User: Which surface of the manganese transport regulator does this 66-residue minibinder cover?

Target: MKVLESGEDYLETILILQQRGGTVRSVDVAAKMKVSKASVSVAMKNLRAGGYVKMGNNHEIVLTPQGRQLAETMYERHQLFSNILAGLGVDGEVALRDACRIEHALSAESFKALKGYFMKNGVDPPEKEKWTGDAQKT

Starting binder: SAQKAFFDLLRANSKANAFLGRNADDDKKVKAFEQEQVAELRKLGLSDEQVARFKNPFAALHKHYQ

Structure prediction before any mutation:
């Protein structure tokens, strides 16, 4: 599978690999995205310069708070759009591919409105704490 | 109604993302999860065609998380 080269796609990939546990290294990103280690090296240099990642010991990649926030945003968008398209009957591979194209195109305002509509209809965001106590539950 | 079925599928897809994010490499758990979701969707009244709208993208999503 050809993976997008944008920094946002790299951040999302790092997040997914972290969810599987263990350390994330450049070789893991290269394998997951099916790109060269040279391409990953260039992307990590740019993301490090932008403040989105840090390089730890032994080529470990660590998301900064800023990098994690952007990665989580892209991950959430990709999930929502792929899930919507699949639920409407779009083929799963097509839905995943088209979600990748949509997730970068939307403003934060538009995505917030879409997310709000689906949350109002009982579709919760993945793996976030949704309540801060009984008062907000009501 | 078609709208209810859509939201049932969307909720199932959301659960699948969360599950596969942690478990995509465990084929037995993945199979059991899929079977459980299919059973739940049928219990909610979804047709075989509507259930297929879960199964097809679930396979693609499993691959995506691997």
């Amino acid at each position: 599978m050809k993976v997008l080269e944008s920094g946002e796609d790299y951040l999302e990939t790092i997040l997914i690999l972290q969810q599987r546990g263990g350390t994330v290294r450049s070789v893991d990103v290269a394998a997951k995205m099916k790109v060269s280690k040279a391409s990953v090296s260039v992307a990590m240099k740019n993301l490090r310069a932008g403040g989105y990642v840090k390089m730890g010991n032994n080529h470990e990649i660590v998301l900064t708070p800023q990098g994690r926030q952007l990665a989580e945003t892209m991950y959430e968008r990709h999930q929502l759009f792929s899930n919507i398209l699949a639920g409407l009957g779009v083929d799963g591979e097509v839905a995943l591919r088209d979600a990748c194209r949509i997730e970068h195109a939307l403003s934060a305002e538009s995505f917030k409105a879409l997310k709000g509509y689906f949350m109002k209809n009982g579709v919760d965001p993945p793996e976030k704490e949704k309540w801060t106590g009984d008062a907000q539950k009501t | 109604s078609a709208q209810k079925a859509f939201f049932d599928l969307l909720r199932a897809n959301s659960k699948a993302n969360a599950f596969l994010g942690r478990n995509a490499d465990d084929d037995k758990k993945v199979k059991a999860f899929e079977q459980e979701q299919v059973a739940e969707l049928r219990k909610l009244g979804l047709s075989d065609e509507q259930v297929a709208r879960f199964k097809n993208p679930f396979a693609a999503l499993h691959k995506h998380y691997q």

Reply: It covers a mostly helical face. The binder's first helix lies against a hydrophobic patch formed by the target's Ile84, Leu88, Phe118 and Val123, with polar Asn83 alongside. Its third helix runs past the target's Gly89 and Gly92 toward Leu96 and Tyr75. Every structure and binding outcome here comes from computation rather than experiment.

User: Does tyrosine in place of the binder's Arg11 give tighter binding than the starting design, our first incumbent?

Reply: No, predicted binding is weaker. Arg11 hydrogen-bonds to the target's backbone at Asn121 and Gly122. The variant has no reliable placement, but a rigid ring probably cannot reproduce the bonds of a flexible arginine.

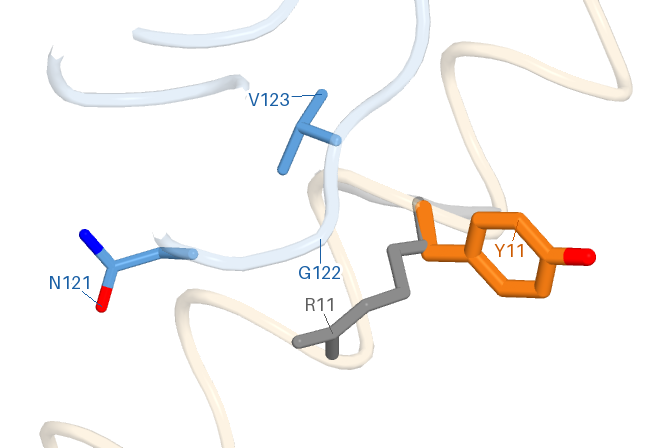
Tyrosine (orange) in place of Arg11 (gray), overlaid on the earlier pose, with the target's Asn121, Gly122 and Val123 in blue. The close-ups each come from a single predicted structure, whose polar contacts are dashed; a bond that most other predictions lack is treated as absent in the text.

User: With threonine in place of Tyr65, does the binder attach better?

Reply: No, it is predicted to attach less well. Tyr65 rests against the target's Tyr75 and hydrogen-bonds to it. Threonine may be too short to reach, though how this design would sit is uncertain.

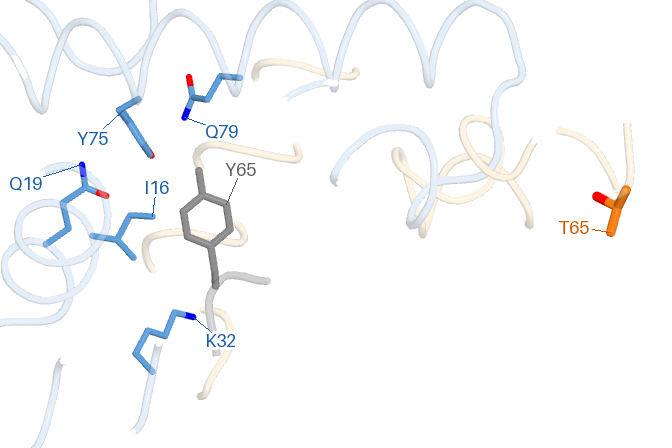
Threonine in place of Tyr65, overlaid on the earlier pose near the target's Ile16 and Tyr75.

User: Should I expect alanine in place of Leu61 to boost binding?

Reply: No, expect a decline. Leu61 only grazes the target's Leu96, and the variant cannot be placed with confidence. So light a contact does not readily explain the loss.

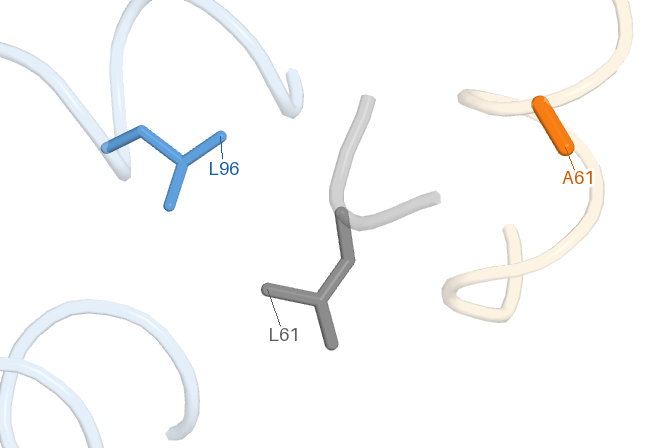
Alanine in place of Leu61, overlaid on the earlier pose beside the target's Leu96.

User: Is the design with proline in place of Leu10 going to bind worse?

Reply: Yes, worse in the prediction, with no dependable pose. Leu10 nestles among the target's Asn83, Ile84, Phe118 and Val123. Proline probably sacrifices that packing and, lacking a backbone amide hydrogen, disrupts the first helix.

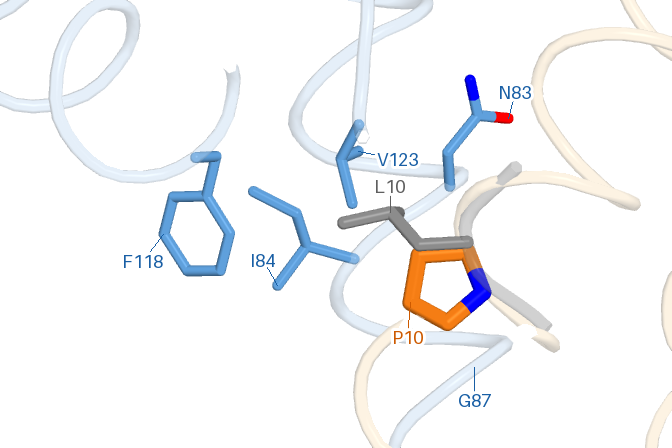
Proline in place of Leu10, with the target's Asn83, Ile84, Phe118 and Val123.

User: In what direction, if any, does isoleucine in place of Phe6 move binding?

Reply: Downward, as modelled. Phe6 covers the target's Ile84, Gly87, Leu88 and Phe118. No trustworthy arrangement emerges for isoleucine, suggesting that hydrophobicity is insufficient without the ring's reach and flat shape.

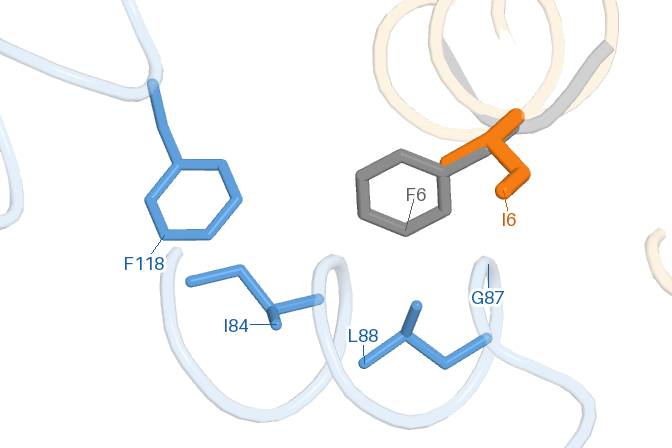
Isoleucine in place of Phe6, with the target's Ile84, Gly87, Leu88 and Phe118.

User: Does histidine in place of Asn13 tighten binding?

Reply: No, predicted binding is essentially unchanged. Asn13 touches the target's Asn83 and hydrogen-bonds to its backbone. Histidine loses the bond but touches both Asn83 and Ala86, apparently an even trade. The starting design remains the incumbent.

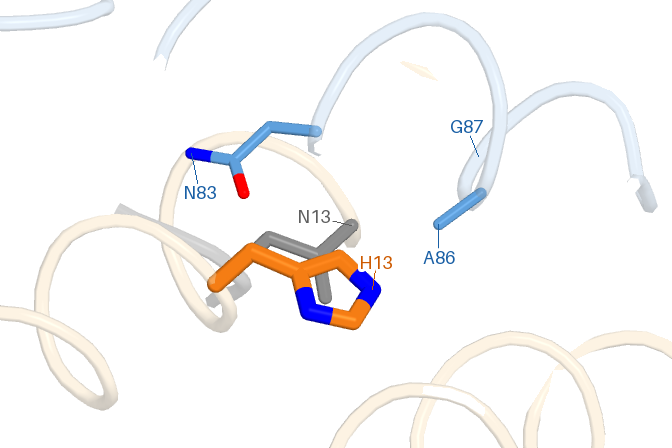
Histidine in place of Asn13, beside the target's Asn83, Ala86 and Gly87.

User: Does the binder attach better with alanine in place of Pro57?

Reply: Yes, it is predicted to attach better, and this becomes the incumbent. Proline presses on the target's Ala86, whereas alanine just brushes Ala86 and Gly92. Elsewhere, binder Lys63 gains a salt bridge to target Glu93 and binder Tyr65 meets target Ile16, while Arg11 loses its bond to target Gly122. Removing proline may let the third helix settle more comfortably.

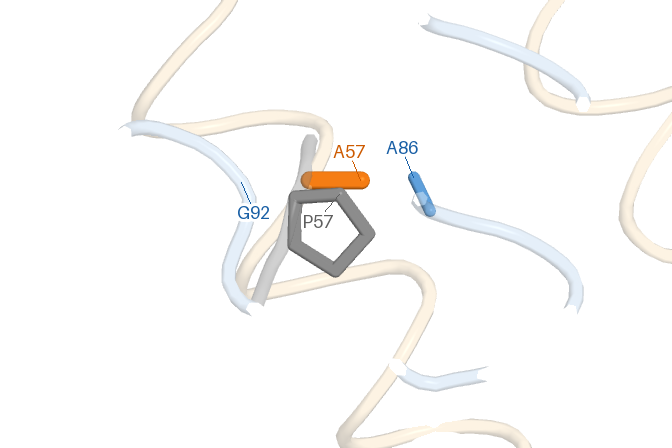
Alanine in place of Pro57, facing the target's Ala86 and Gly92.

User: Should I expect a boost from tyrosine in place of His64?

Reply: Yes, a boost is predicted, and the mutation is carried forward. Tyrosine keeps histidine's contact with the target's Leu96 and the backbone hydrogen bond to its Lys32. It also reaches the target's Ile16 and His78, hydrogen-bonding to the latter. The longer aromatic side chain plausibly fills space that histidine leaves open.

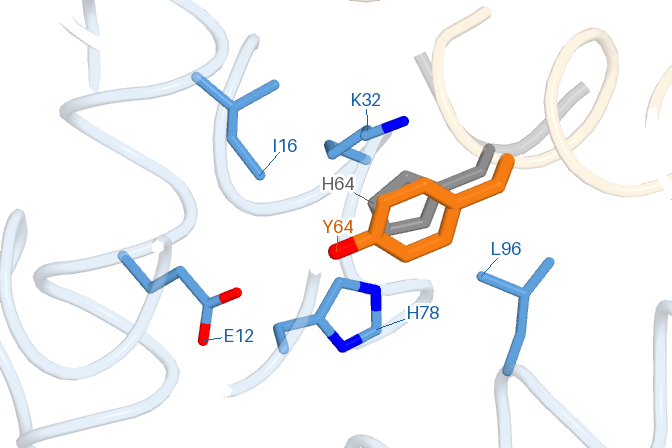
Tyrosine in place of His64, among the target's Ile16, Lys32, His78 and Leu96.

User: Is glutamine in place of Tyr65 going to make binding worse?

Reply: No, computed binding is about equal, so the incumbent stays. Glutamine gives up the ring's packing against the target's Ile16 and Tyr75 but retains the hydrogen bond to Tyr75. Given the earlier threonine result, reaching that partner may matter more than being aromatic.

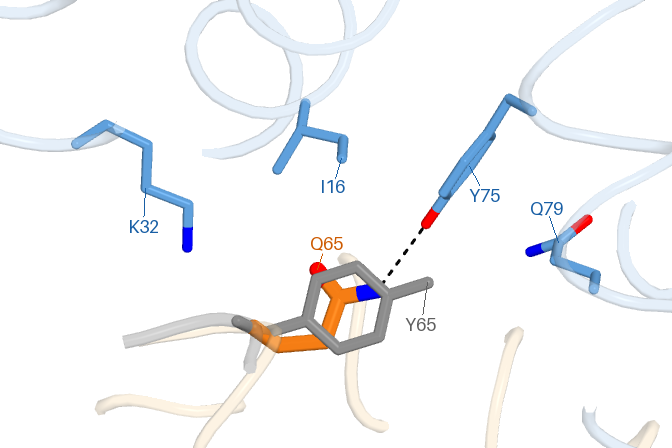
Glutamine in place of Tyr65, near the target's Ile16 and Tyr75.

User: Which way, if any, does valine in place of Leu61 move binding?

Reply: It stays put in the prediction, and leucine remains. Valine makes fuller contact with the target's Leu96, to no clear benefit. Since alanine fares worse, some hydrophobic bulk seems useful here.

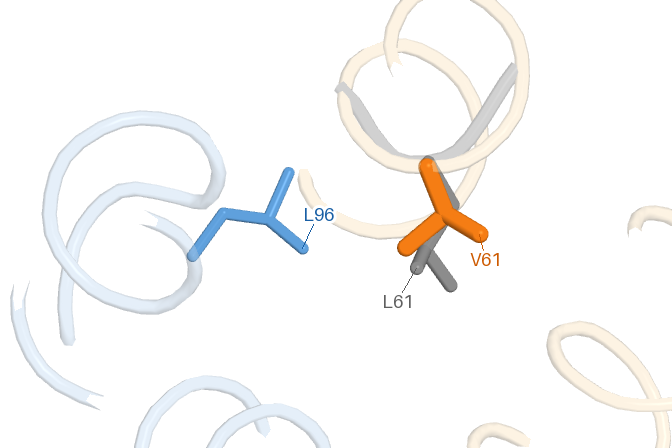
Valine in place of Leu61, beside the target's Leu96.

User: Does the design with valine in place of Ala57 bind more tightly than the incumbent?

Reply: No, modelled binding is weaker. Valine sits against the target's Ala86 and Gly92, which alanine only skims. Alanine outperforms both valine and proline, perhaps because this spot suits a small residue that readily forms a helix.

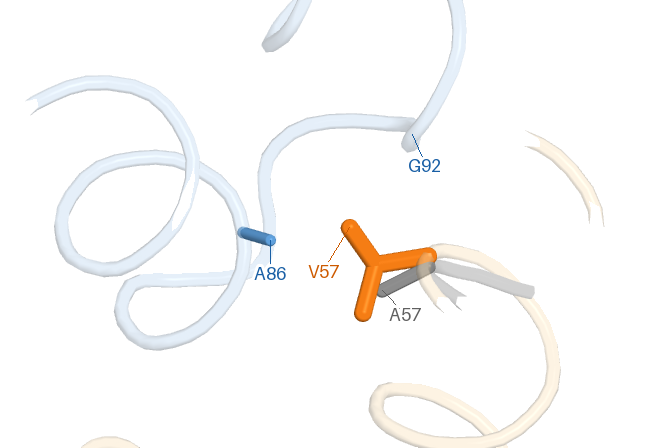
Valine in place of Ala57, facing the target's Ala86 and Gly92.

User: With asparagine in place of Ser14, does the binder attach better?

Reply: No, it is expected to attach about as before, so serine stays. Serine hardly meets the target's Asn83 in the incumbent. Asparagine hydrogen-bonds to it and to the target's Asp124 backbone, and touches its Pro126. The cost of stripping water from these polar groups may cancel the gain.

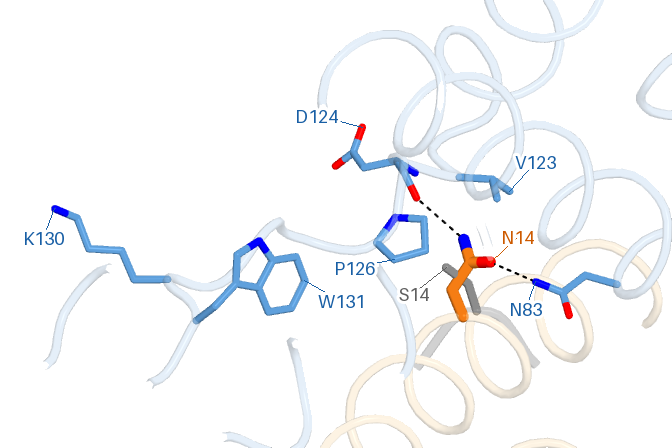
Asparagine in place of Ser14, with the target's Asn83, Asp124 and Pro126.

User: Should I expect isoleucine in place of Ala60 to boost binding?

Reply: No, expect a steep decline. Ala60 fits against the target's Gly92 and Glu93. The variant's placement is unresolved, but a bulky branched side chain probably forces these surfaces apart.

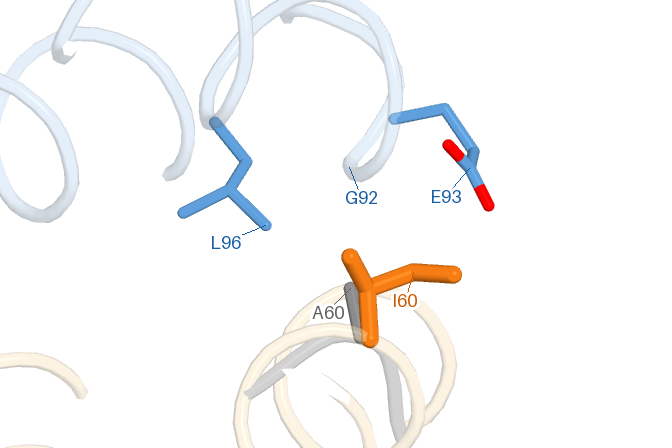
Isoleucine in place of Ala60, with the target's Gly92, Glu93 and Leu96.

User: Is the design with leucine in place of Asn13 going to bind worse?

Reply: No, it is predicted to bind better and becomes the incumbent. Leucine still touches the target's Asn83, without the backbone hydrogen bond. Binder Phe7 gains contact with target Tyr117, and binder Leu9 and Arg53 engage target Gly87, though Arg11 loses a backbone bond. Leucine's strong helical preference may steady the first helix.

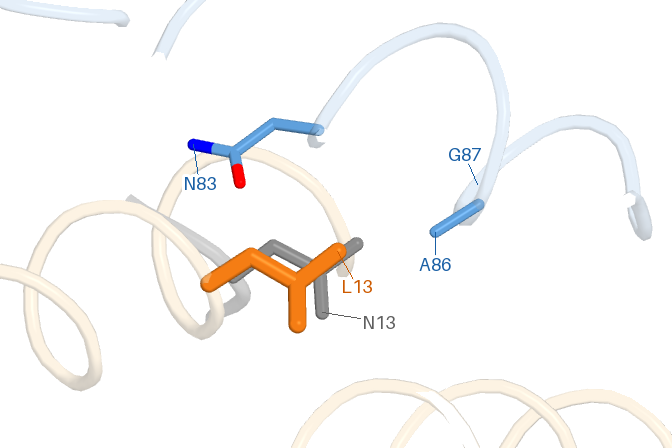
Leucine in place of Asn13, beside the target's Asn83, Ala86 and Gly87.

User: In what direction does glutamate in place of Asn17 move binding, if at all?

Reply: Downward, by prediction. Asn17 touches the target's Gln79 and hydrogen-bonds to its Asn83. Glutamate bonds to the target's Ser82 instead, lying against Gln79, Asn83 and Pro126. Partly burying a charge without a salt bridge could outweigh the broader contact.

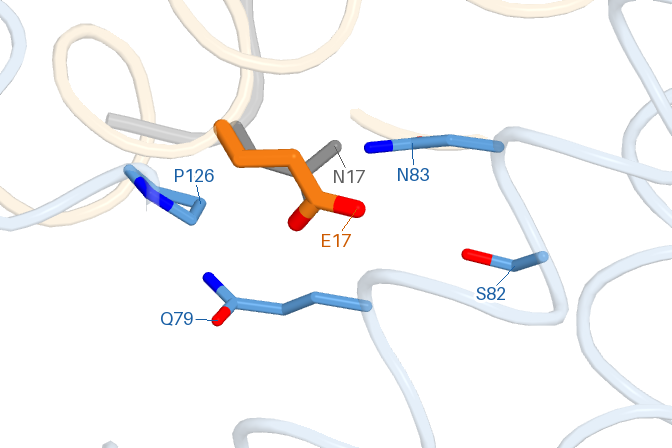
Glutamate in place of Asn17, among the target's Gln79, Ser82, Asn83 and Pro126.

User: Does aspartate in place of Leu13 give tighter binding?

Reply: No, predicted binding is far weaker. Both residues touch the target's Asn83, so the contacts do not explain the drop. Aspartate's poor helical preference and the cost of dehydrating its charge are possible causes.

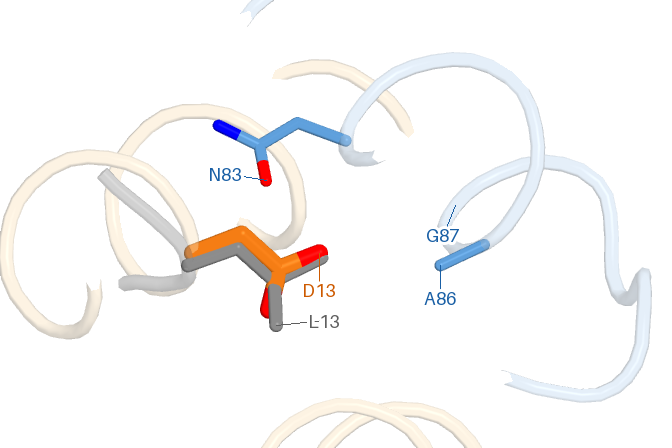
Aspartate in place of Leu13, near the target's Asn83, Ala86 and Gly87.

User: Does the binder attach better with lysine in place of Arg22?

Reply: Yes, it attaches better as modelled, and lysine joins the incumbent. Both positively charged side chains merely graze the target's Gln19, and no change in contacts accounts for the improvement.

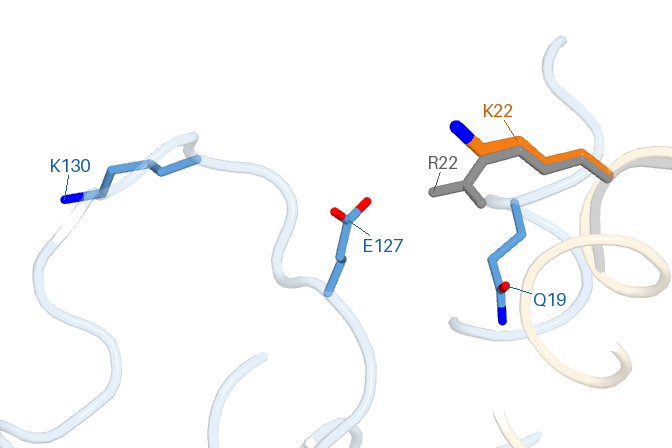
Lysine in place of Arg22, with the target's Gln19, Glu127 and Lys130.

User: Should I expect a boost from isoleucine in place of Leu13?

Reply: No, expect a large decline. Isoleucine keeps contact with the target's Asn83 and adds Ala86. New hydrogen bonds appear elsewhere, but binder Phe6 loses target Phe118, and binder Gln66 loses its bond to target Arg20. Branching next to the backbone may shift how the helix sits.

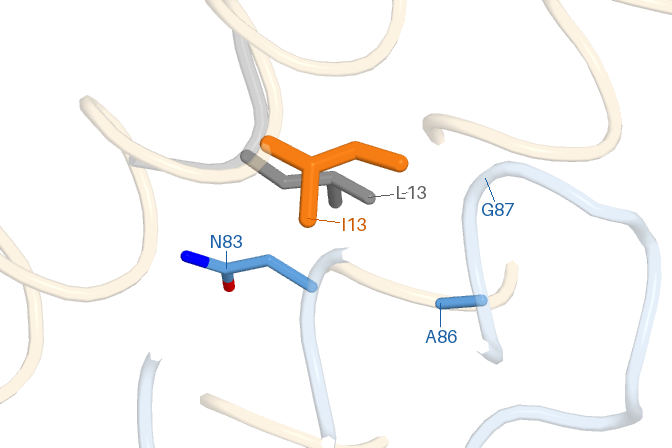
Isoleucine in place of Leu13, facing the target's Asn83, Ala86 and Gly87.

User: Is valine in place of Arg53 going to make binding worse?

Reply: Yes, far worse in the prediction. Arg53 lies over the target's Gly89 and hydrogen-bonds to its Gly87 backbone. The variant has no convincing pose, presumably because valine lacks both the reach and the side-chain donors.

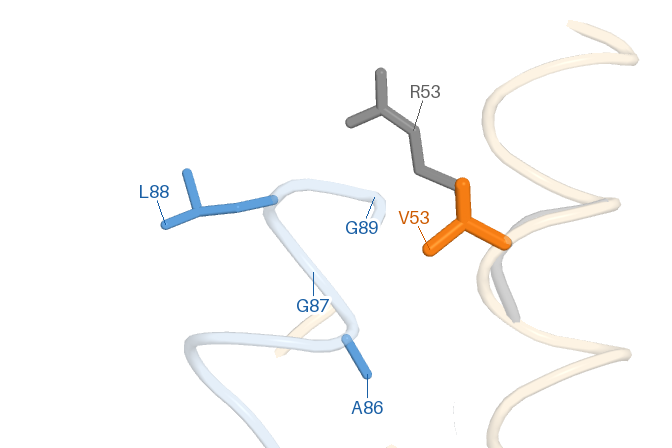
Valine in place of Arg53, overlaid on the earlier pose near the target's Gly87 and Gly89.

User: Which design comes out best overall?

Reply: The one with leucine in place of Asn13, lysine in place of Arg22, alanine in place of Pro57 and tyrosine in place of His64. Its predicted binding is far better than the starting design's, and its interface is modelled with confidence.

Final binder: SAQKAFFDLLRALSKANAFLGKNADDDKKVKAFEQEQVAELRKLGLSDEQVARFKNAFAALHKYYQ

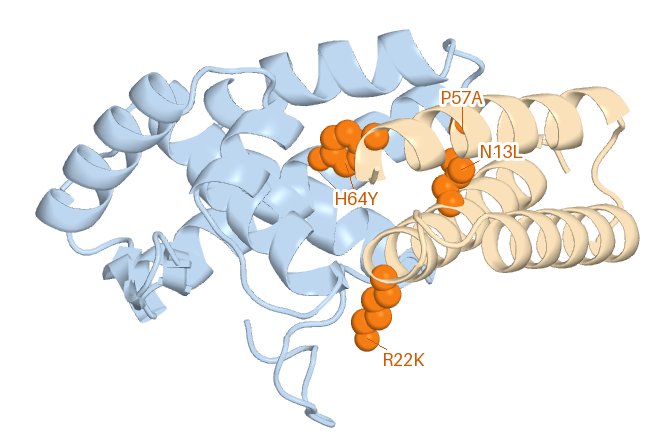
The final complex, with the target pale blue, the binder pale orange and the side chains that differ from the start as orange spheres.

User: What does this target want from a binder?

Reply: On the first helix, the predictions favor Phe6, Phe7 and Leu10 covering the hydrophobic patch around the target's Phe118, with Arg11 bonding to the target's backbone nearby. Beside the target's Asn83, they favor leucine at binder position 13 and neutral asparagine at 17. Lysine is preferred at 22, for unclear reasons.

On the third helix, they favor Arg53 reaching the target's Gly87 backbone, small alanines at 57 and 60, and moderate hydrophobic bulk at 61. Binder Lys63 pairs with target Glu93, Tyr64 spans the target's Ile16, His78 and Leu96, and position 65 seems to need a side chain long enough to hydrogen-bond to target Tyr75.

They argue against proline at 10 or 57, extra bulk at 57 or 60, negative charge at 13 or 17, isoleucine at 6 or 13, and giving up the backbone bonds of Arg11 or Arg53. Added contacts alone do not reliably improve predicted binding.